User: The target is a putative Zn peptidase from Eubacteriales, and the binder is a nanobody, with both chains numbered sequentially from their first residue.
Target: MKNVIHKSVEFLVKKHKTNNPFEIASAENIIVIEEPLGSINGYYNKFVRQKMIHVNSDLSYSKQLFTCGHELGHAIHHPNANTPFLMNNTFYSINKLERQANMFAAQLLIPADIFIYYEGYSFEHISKAEYIPIELLKLRYEMLTSYYNCL
Starting nanobody: QVQLVESGGGSVQAGGSLRLSCAASGSISGIIFVGWYRQAPGKQRELVAAIFLDGQILYADFVKGRFTISRDNAKNTVYLQMNSLKPEDTAVYYCKALGLSEGDGDLFLSYWGQGTQVTVSS

Computed backbone of the complex, before any changes:
């Protein structure tokens, strides 16, 4: 799964020459709707074969960016996974899909070389300095260390 | 905690080739990146090439396809194959590893080798 997400992000970035999820969504014929969503960051749905991403317009720009990246992950890897039956089947399925969407966003938006520029700093410092949700930053690190299990 | 040993440096004529090796030992489980840097006399240390554990590779613009970075996970070794060498490639080449420091409050730390001299004569 990690290799699948890595390859899909690499393909989309090369194909569209951008890592901006709003731009990628547009180029992939996915409608992005920015609207007030209260306490919900965003969601993905597919209505009459049309993929749609909904981003809470009340979020900061950086939160909107990572939210769009997360929902783009669903649009690419889970295009039909929005039924209540699937959500109620097992906790692992729901957990797994959300984790994969976070992995997609982290791979797309957090460059691996970010850590080079922050020698001597913590995750907390990097998160604050770069406006990156700390849990996605930690996930990006885990993705780097778990790929090859050596060096 | 992490020890890096470079080898493979030496003197060659312009147009020649060298293969540098960086062998890693010690507490390497948290390492996310290994890179080659170089420093010519009177200049700052600069990135040449790097390989991340997820397979992503970076090259400096001046490499222009002349160098190839690779790794052998069984030997915990990263290689830099240097072809079409030019006199301006003359420098001390350093291996650097970057990773999360266990037990030091989740800080990202760099570990450097002692360097290996590459000299390219015209």
């Amino acid at each position: 799964m990690k290799n699948v997400i890595h390859k899909s992000v690499e393909f989309l970035v090369k194909k569209h020459k951008t890592n901006n999820p709003f731009e990628i969504a547009s180029a992939e014929n996915i409608i992005v709707i920015e609207e007030p969503l209260g306490s919900i960051n965003g969601y993905y749905n597919k209505f009459v074969r049309q993929k749609m991403i909904h981003v809470n317009s009340d979020l900061s720009y950086s939160k909107q960016l990572f939210t769009c990246g997360h929902e783009l992950g669903h649009a690419i890897h889970h295009p039909n996974a929005n039924t209540p039956f699937l959500m109620n089947n097992t906790f692992y399925s729901i957990n797994k899909l959300e984790r994969q969407a976070n992995m997609f966003a982290a791979q797309l938006l957090i460059p691996a070389d970010i850590f080079i520029y922050y020698e001597g700093y913590s995750f907390e410092h990097i998160s604050k300095a770069e406006y990156i949700p700390i849990e996605l930053l930690k996930l990006r690190y885990e993705m780097l260390t778990s790929y090859y299990n050596c060096l | 905690q992490v020890q890096l040993v470079e080898s493979g440096g030496g003197s060659v004529q312009a147009g020649g080739s060298l293969r540098l090796s960086c062998a890693a030992s010690g507490s390497i489980s948290g390492i996310i990146f290994v890179g080659w840097y170089r420093q010519a006399p009177g200049k700052q240390r600069e990135l040449v090439a790097a390989i991340f554990l997820d397979g992503q590779i970076l090259y400096a613009d001046f490499v222009k396809g002349r160098f190839t970075i690779s790794r052998d996970n069984a030997k915990n070794t990263v290689y830099l194959q240097m072809n079409s060498l030019k006199p301006e490639d003359t420098a001390v080449y350093y291996c650097k590893a970057l990773g999360l420091s266990e037990g030091d409050g989740d800080l990202f730390l760099s570990y450097w080798g002692q360097g290996t001299q590459v000299t390219v004569s015209s």
The structures and binding effects discussed here are all computed, not measured, so read them as predictions and not as laboratory findings. Step 1 is L53->R/D54->G, both in CDR2. What do the old residues do, and how does the pair fare?

Expert: In the starting template, L53 rests against target L151. D54 forms a salt bridge with target R140, lies against L144 and Y147, and makes a backbone H-bond to Y148. With both edits, predicted binding is improved, so the pair enters the template. R53 now sits against T145, and G54 pairs backbone to backbone with L144. Since a salt bridge disappears, the contacts don't fully explain the gain, and the two edits can't be separated.

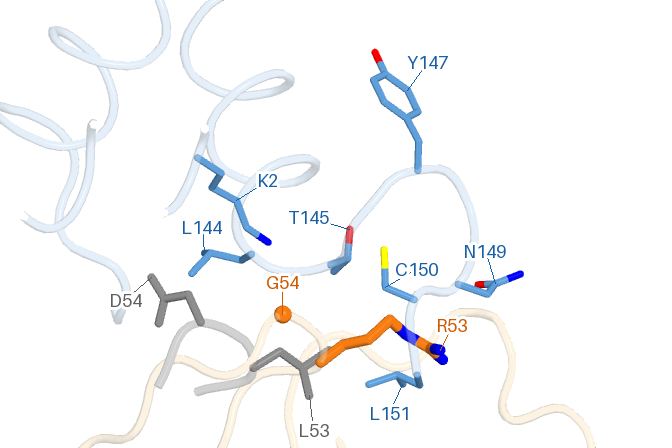
L53->R/D54->G in close-up, with the old side chains gray, the new ones orange and target residues including L144, T145, Y147 and L151 blue. The close-ups each come from a single predicted structure, whose polar contacts are dashed; the text counts only contacts that most of the models share.

User: Step 2 is I32->T in CDR1 with K96->N in CDR3. I32 lies against target F115, Y141 and T145, while K96 only grazes I116. What happens?

Expert: Predicted binding is essentially unchanged, and the template stays as it was. T32 keeps Y141 and T145 but loses F115, and N96 has no lasting contact. Elsewhere, S110 loses its H-bond to E119 while L58 gains contact with D113. Threonine is smaller and more polar than isoleucine, which may account for the lost F115 contact.

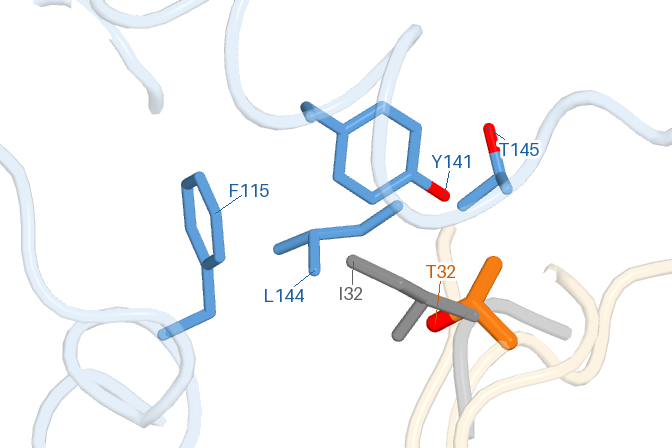
I32->T in close-up, with target F115, Y141, L144 and T145.

User: Step 3 is R53->E/L107->F. R53 touches target T145, and L107 in CDR3 nestles against Y121 and S122. Does the template change?

Expert: No. The pair underperforms in silico and is dropped. The model finds no reliable placement for this version, so its new contacts can't be read. The edits reverse a charge at 53 and add bulk at 107; either might contribute, but nothing here isolates them.

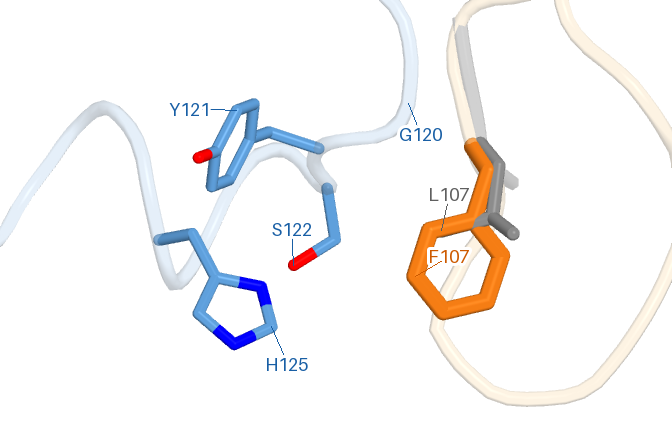
L107->F in close-up, with target G120, Y121, S122 and H125.

User: Step 4 replaces two glycines, G54->S/G105->F. What were they doing?

Expert: G54 pairs its backbone with that of target L144, and G105 in CDR3 lightly brushes S122. The double edit is expected to hurt binding badly, so both glycines stay. Again there is no dependable placement from which to read contacts. Both new side chains are larger than glycine's, so crowding is possible, but the blame can't be divided.

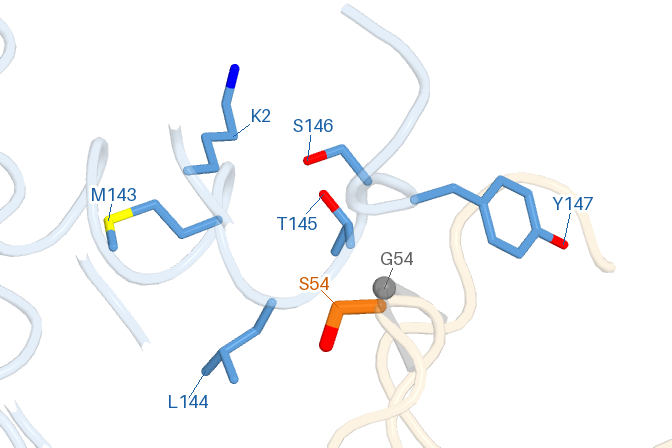
G54->S in close-up, with target residues including M143, L144, T145 and Y147.

User: Step 5 is a single edit, L100->V in CDR3. L100 lies against target F123 and Y141. How much does one shorter side chain matter?

Expert: A great deal, according to the model: predicted affinity is far lower, and L100 is retained. No trustworthy arrangement emerges for V100. Valine is the smaller hydrophobic residue, so it may fill the space beside F123 and Y141 less well.

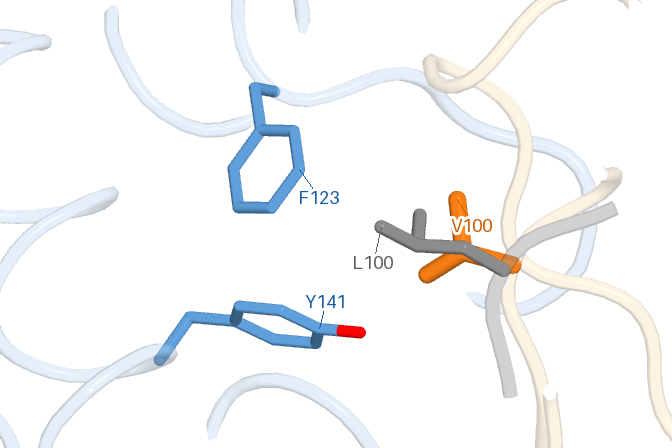
L100->V in close-up, with target F123 and Y141.

User: Step 6 returns to CDR1 with I32->L. I32 still touches F115, Y141 and T145. What does the swap do?

Expert: Predicted binding is stronger, and L32 joins the template. It keeps F115 and Y141 and trades T145 for L144. The two side chains are equally greasy but branch differently, so shape probably matters more than polarity here.

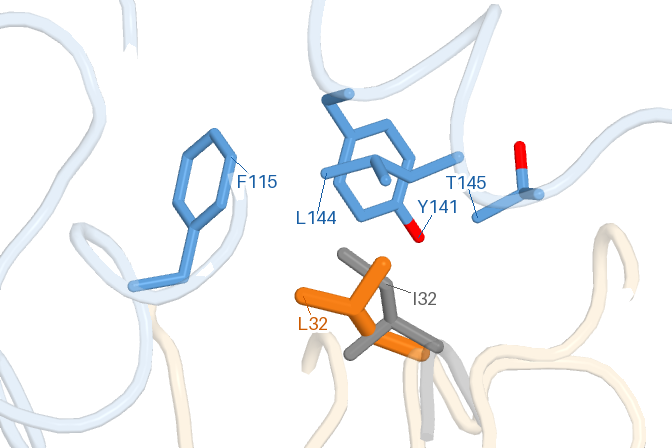
I32->L in close-up, with target F115, Y141, L144 and T145.

User: Step 7 is L58->V in CDR2 with L107->D in CDR3. L58 sits against target D113, and L107 against Y121 and S122. What is the result?

Expert: Predicted affinity is lower, and neither edit is kept. V58 moves to A112, while D107 holds no steady contact. L47 and F52 gain I116, and Q56 gains an H-bond to R140, but L32 loses F115 and L144, and L98 loses F115. A charged aspartate may suit the spot beside Y121 less well than leucine, though V58 shares the result.

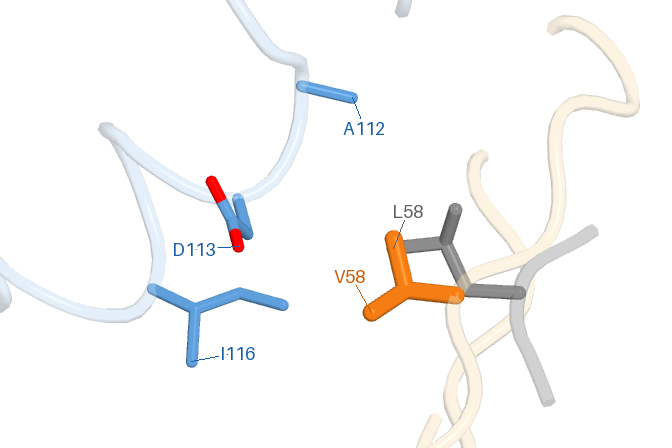
L58->V in close-up, with target A112, D113 and I116.

User: Step 8 is S110->N, alone. S110 makes an H-bond to target E119 and lies against it. Can asparagine do the same?

Expert: It does, yet predicted binding is much weaker, and S110 stays. N110 keeps both the H-bond and the contact with E119; the only listed loss is L98's contact with E119. These contacts don't explain so large a drop. The extra size of asparagine is one possible factor.

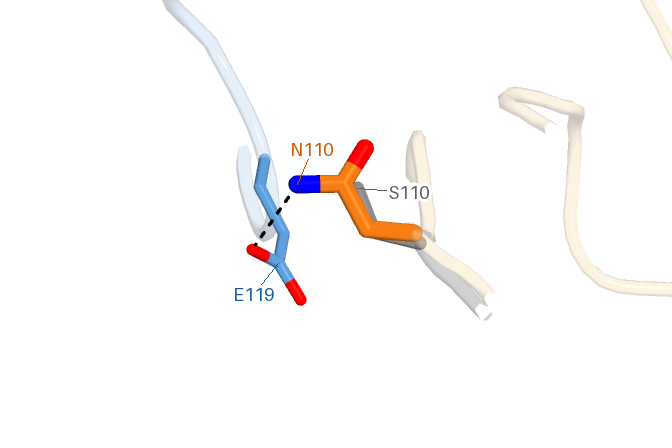
S110->N in close-up, with target E119.

User: Step 9 is Q56->E in CDR2. Q56 has only light contacts with H6, A112, R140, L144 and Y148. What does a negative charge do there?

Expert: It outperforms the template in silico and becomes part of it. E56 forms a salt bridge with target R140 and settles against L144. Opposite charges attract, which is the likely reason for the gain.

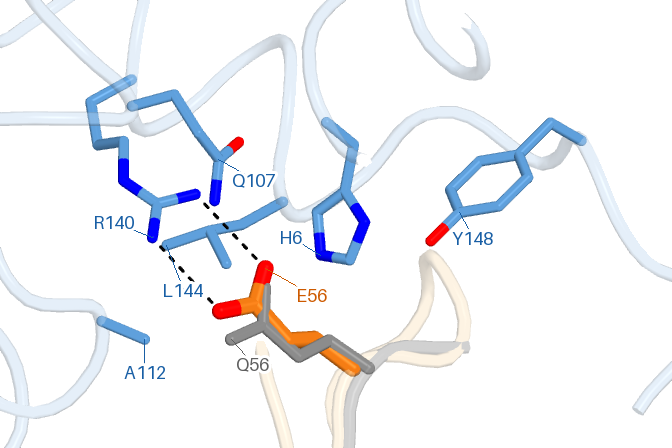
Q56->E in close-up, with target H6, Q107, A112, R140, L144 and Y148.

User: Step 10 is D106->L/S110->G, both in CDR3. D106 brushes Y121, S122 and F123, and S110 still has its H-bond to E119. How does this pair fare?

Expert: The pair is expected to help, and both edits are carried forward. L106 has the same light contacts as D106, while G110 makes a backbone H-bond to E119. E56 also gains contact with H6. Leucine may be more at ease than a charged residue beside F123, but the credit is shared.

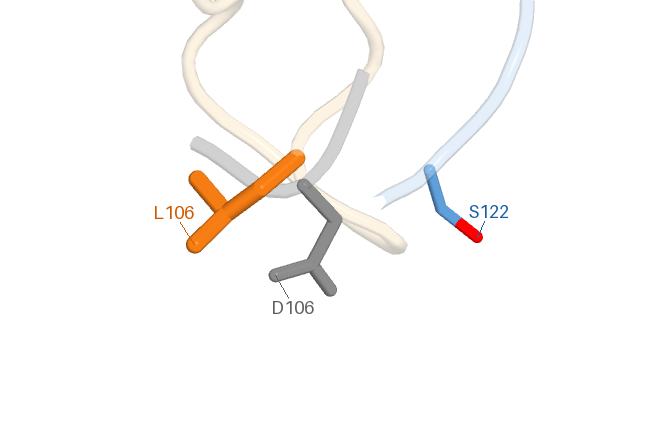
D106->L in close-up, with target S122.

User: Step 11 is E56->R/G105->L. E56 now has its salt bridge with R140 and touches H6 and L144; G105 just grazes S122. What changes?

Expert: Predicted binding is sharply reduced, and the template stands. R56 shifts to A112, with its positive charge near the positive R140, and L105 finds no steady partner. Repulsion between like charges is a plausible cause, though G105->L may add to the loss.

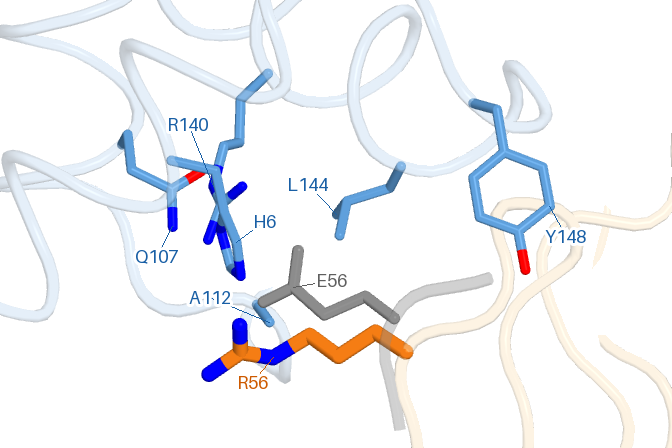
E56->R in close-up, with target H6, Q107, A112, R140, L144 and Y148.

User: Step 12 is L107->V/F108->Y. L107 touches Y121 and S122. F108 lies among F115, F123, I126 and Y141, with backbone H-bonds to G120 and Y121. What then?

Expert: Predicted affinity is lower, so L107 and F108 remain. V107 has no steady contact, and Y108 touches only E119, without the backbone H-bonds. L106 gains F123, but L32 loses L144, L98 loses F115 and L100 loses F123. The smaller valine may not reach Y121 and S122 as leucine does, but the two edits can't be told apart.

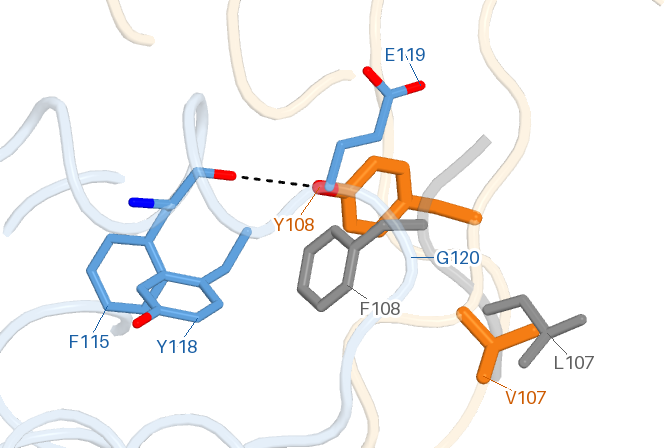
F108->Y/L107->V in close-up, the old binder overlaid on the new arrangement, with target F115, Y118, E119 and G120.

User: Step 13 is F33->I in CDR1 with R53->Y in CDR2. F33 covers target I116, and R53 touches T145. Is that an improvement?

Expert: It is not: the pair is expected to hurt, and the template is unchanged. I33 only skims I116, whereas Y53 touches both T145 and Y147. F52 gains I116 and L32 gains T145, but L32 loses F115 and L144, and L98 loses F115. Isoleucine lacks phenylalanine's broad ring, which may explain the thinner cover over I116.

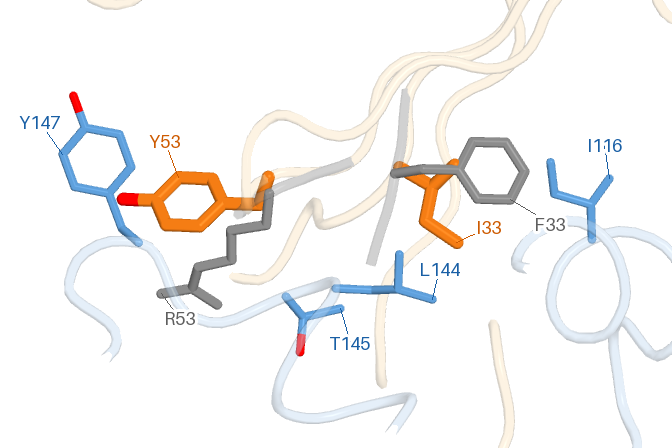
R53->Y/F33->I in close-up, with target I116, L144, T145 and Y147.

User: Step 14 tests F108->L by itself. F108 has the same neighbours as in step 12. Is leucine enough?

Expert: Predicted binding is weaker, and F108 stays. L108 holds F115 and F123 and the backbone pairing with G120, but loses I126, Y141 and the pairing with Y121. L98 also loses F115. In this setting, the smaller side chain probably fills less of the greasy space.

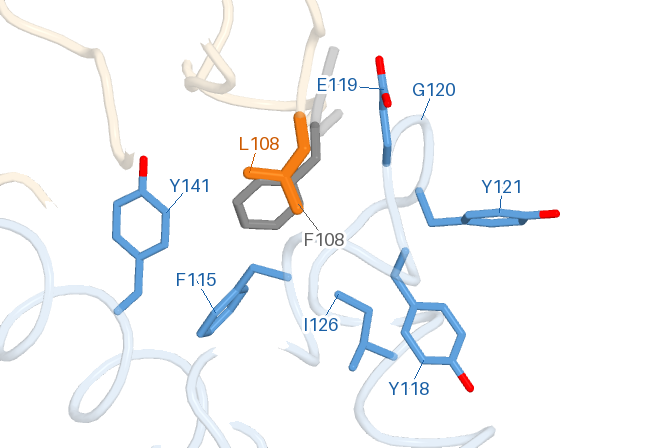
F108->L in close-up, with target residues including F115, G120, Y121, I126 and Y141.

User: Step 15 is G54->N/E56->Q. G54 pairs its backbone with L144; E56 holds R140 and touches H6 and L144. What is the outcome?

Expert: The pair underperforms the template in silico and is set aside. N54 keeps the backbone pairing, touches M143 and L144, and adds a side-chain H-bond to the backbone of M143. Q56 has only light contacts and no salt bridge. Losing the charge opposite R140 is the likelier cost, in keeping with step 9, but N54 isn't cleared.

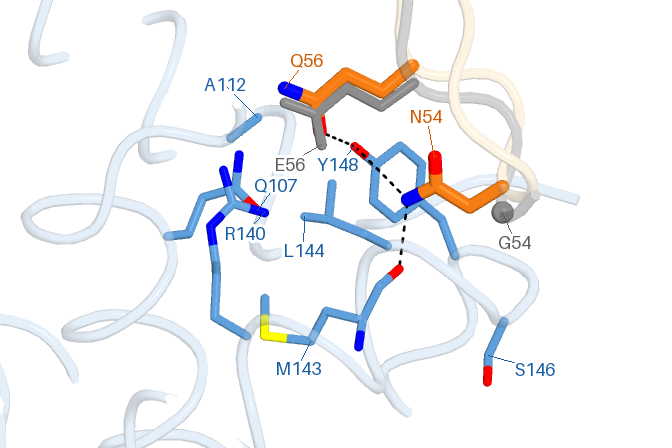
G54->N/E56->Q in close-up, with target Q107, A112, R140, M143, L144, S146 and Y148.

User: Step 16 is L58->I/F108->S. L58 touches D113, and F108 still sits among F115, F123, I126 and Y141. What happens with so small a residue at 108?

Expert: Predicted binding is improved, and both edits enter the template. I58 touches A112 and D113, while S108 only skims E119. F52 gains F115 and I116, and R53's side chain gains an H-bond to the backbone of T145. L32 loses F115 and L144, and L98 loses F115. The interface seems to rearrange around the smaller serine, but the contacts don't show which edit helps.

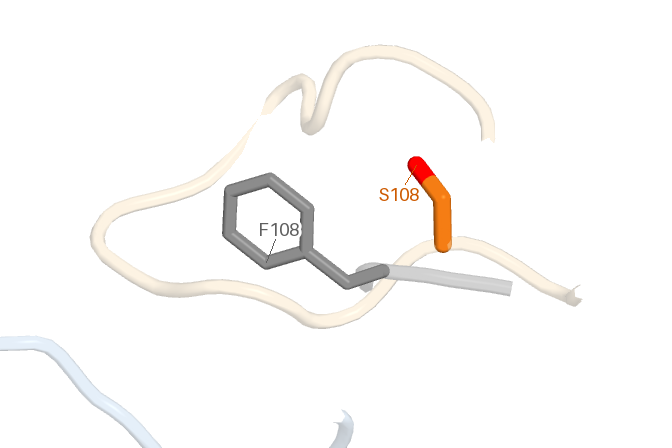
F108->S in close-up, the old binder overlaid on the new arrangement, with no target residue near enough to be drawn.

User: Step 17 is I28->V in CDR1 with G105->T in CDR3. I28 has no steady target contact, and G105 brushes Y121, S122 and F123. Does this help?

Expert: Predicted affinity is lower, and the template stays. V28 remains without a steady contact, while T105 touches G120 and Y121. L32 regains F115, and L100 regains F123 and Y141 but loses T145. F52 loses F115, and S101 loses its backbone H-bond to Y141. Added contacts alone don't explain a worse result; the lost ones may matter more.

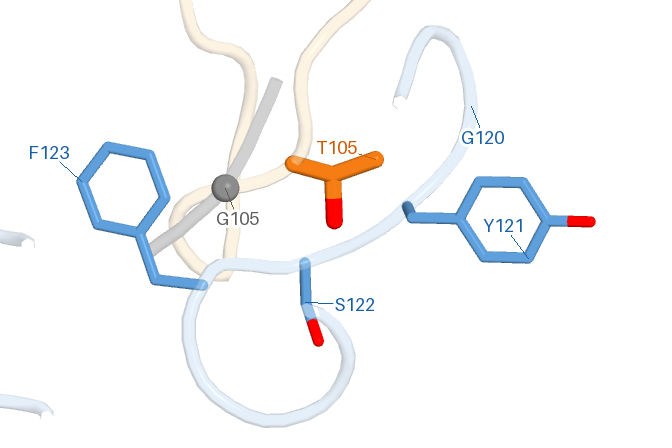
G105->T in close-up, with target G120, Y121, S122 and F123.

User: Which design is best overall, and how does it compare with the start?

Expert: The template from step 16 is best, and its predicted binding is far stronger than the start's.
Best design: QVQLVESGGGSVQAGGSLRLSCAASGSISGILFVGWYRQAPGKQRELVAAIFRGGEIIYADFVKGRFTISRDNAKNTVYLQMNSLKPEDTAVYYCKALGLSEGDGLLSLGYWGQGTQVTVSS
In its modelled interface, L106 lies among F115, F123, I126 and Y141, the greasy neighbours F108 once had. E56 holds R140, and K96 forms a salt bridge with E119.

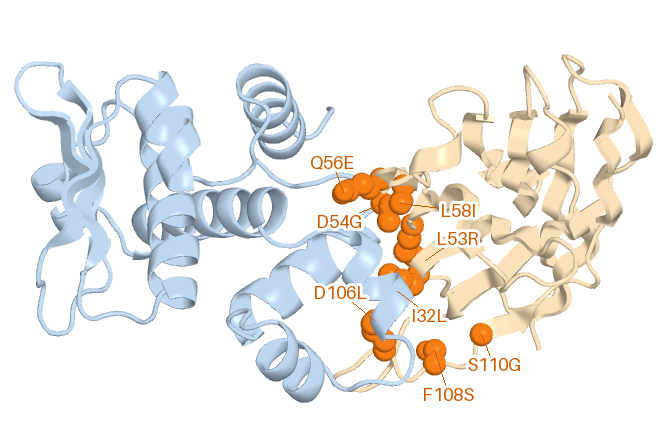
The whole complex, target pale blue and nanobody pale orange, with the side chains that differ from the start as orange spheres.

User: What does this target want from a binder?

Expert: The predictions favor greasy side chains against F115, I116, F123 and Y141, plus a negative charge facing R140. Position 56 carries that charge: glutamate beats glutamine on its own, and arginine or a return to glutamine appears only in losing pairs. Leucine is the best choice tried at 32 and 100, where single edits support it; avoid shortening L100 to valine. F33 over I116 also looks worth keeping, though its replacement was tested only alongside another edit.

R53 and G54 are favored together, with G54 pairing with L144; every later change at either position came in a losing pair. The same holds for changes to G105 and L107, so the cautious choice is glycine at 105 and leucine at 107.

Position 108 depends on its surroundings. Leucine alone is worse than phenylalanine, yet serine does well alongside I58, in a design where L106 occupies the greasy site. At 110, near E119, keep the residue small: asparagine alone is strongly disfavored, while glycine does well together with L106. K96's salt bridge with E119 looks useful in the best design, but no edit tests it there.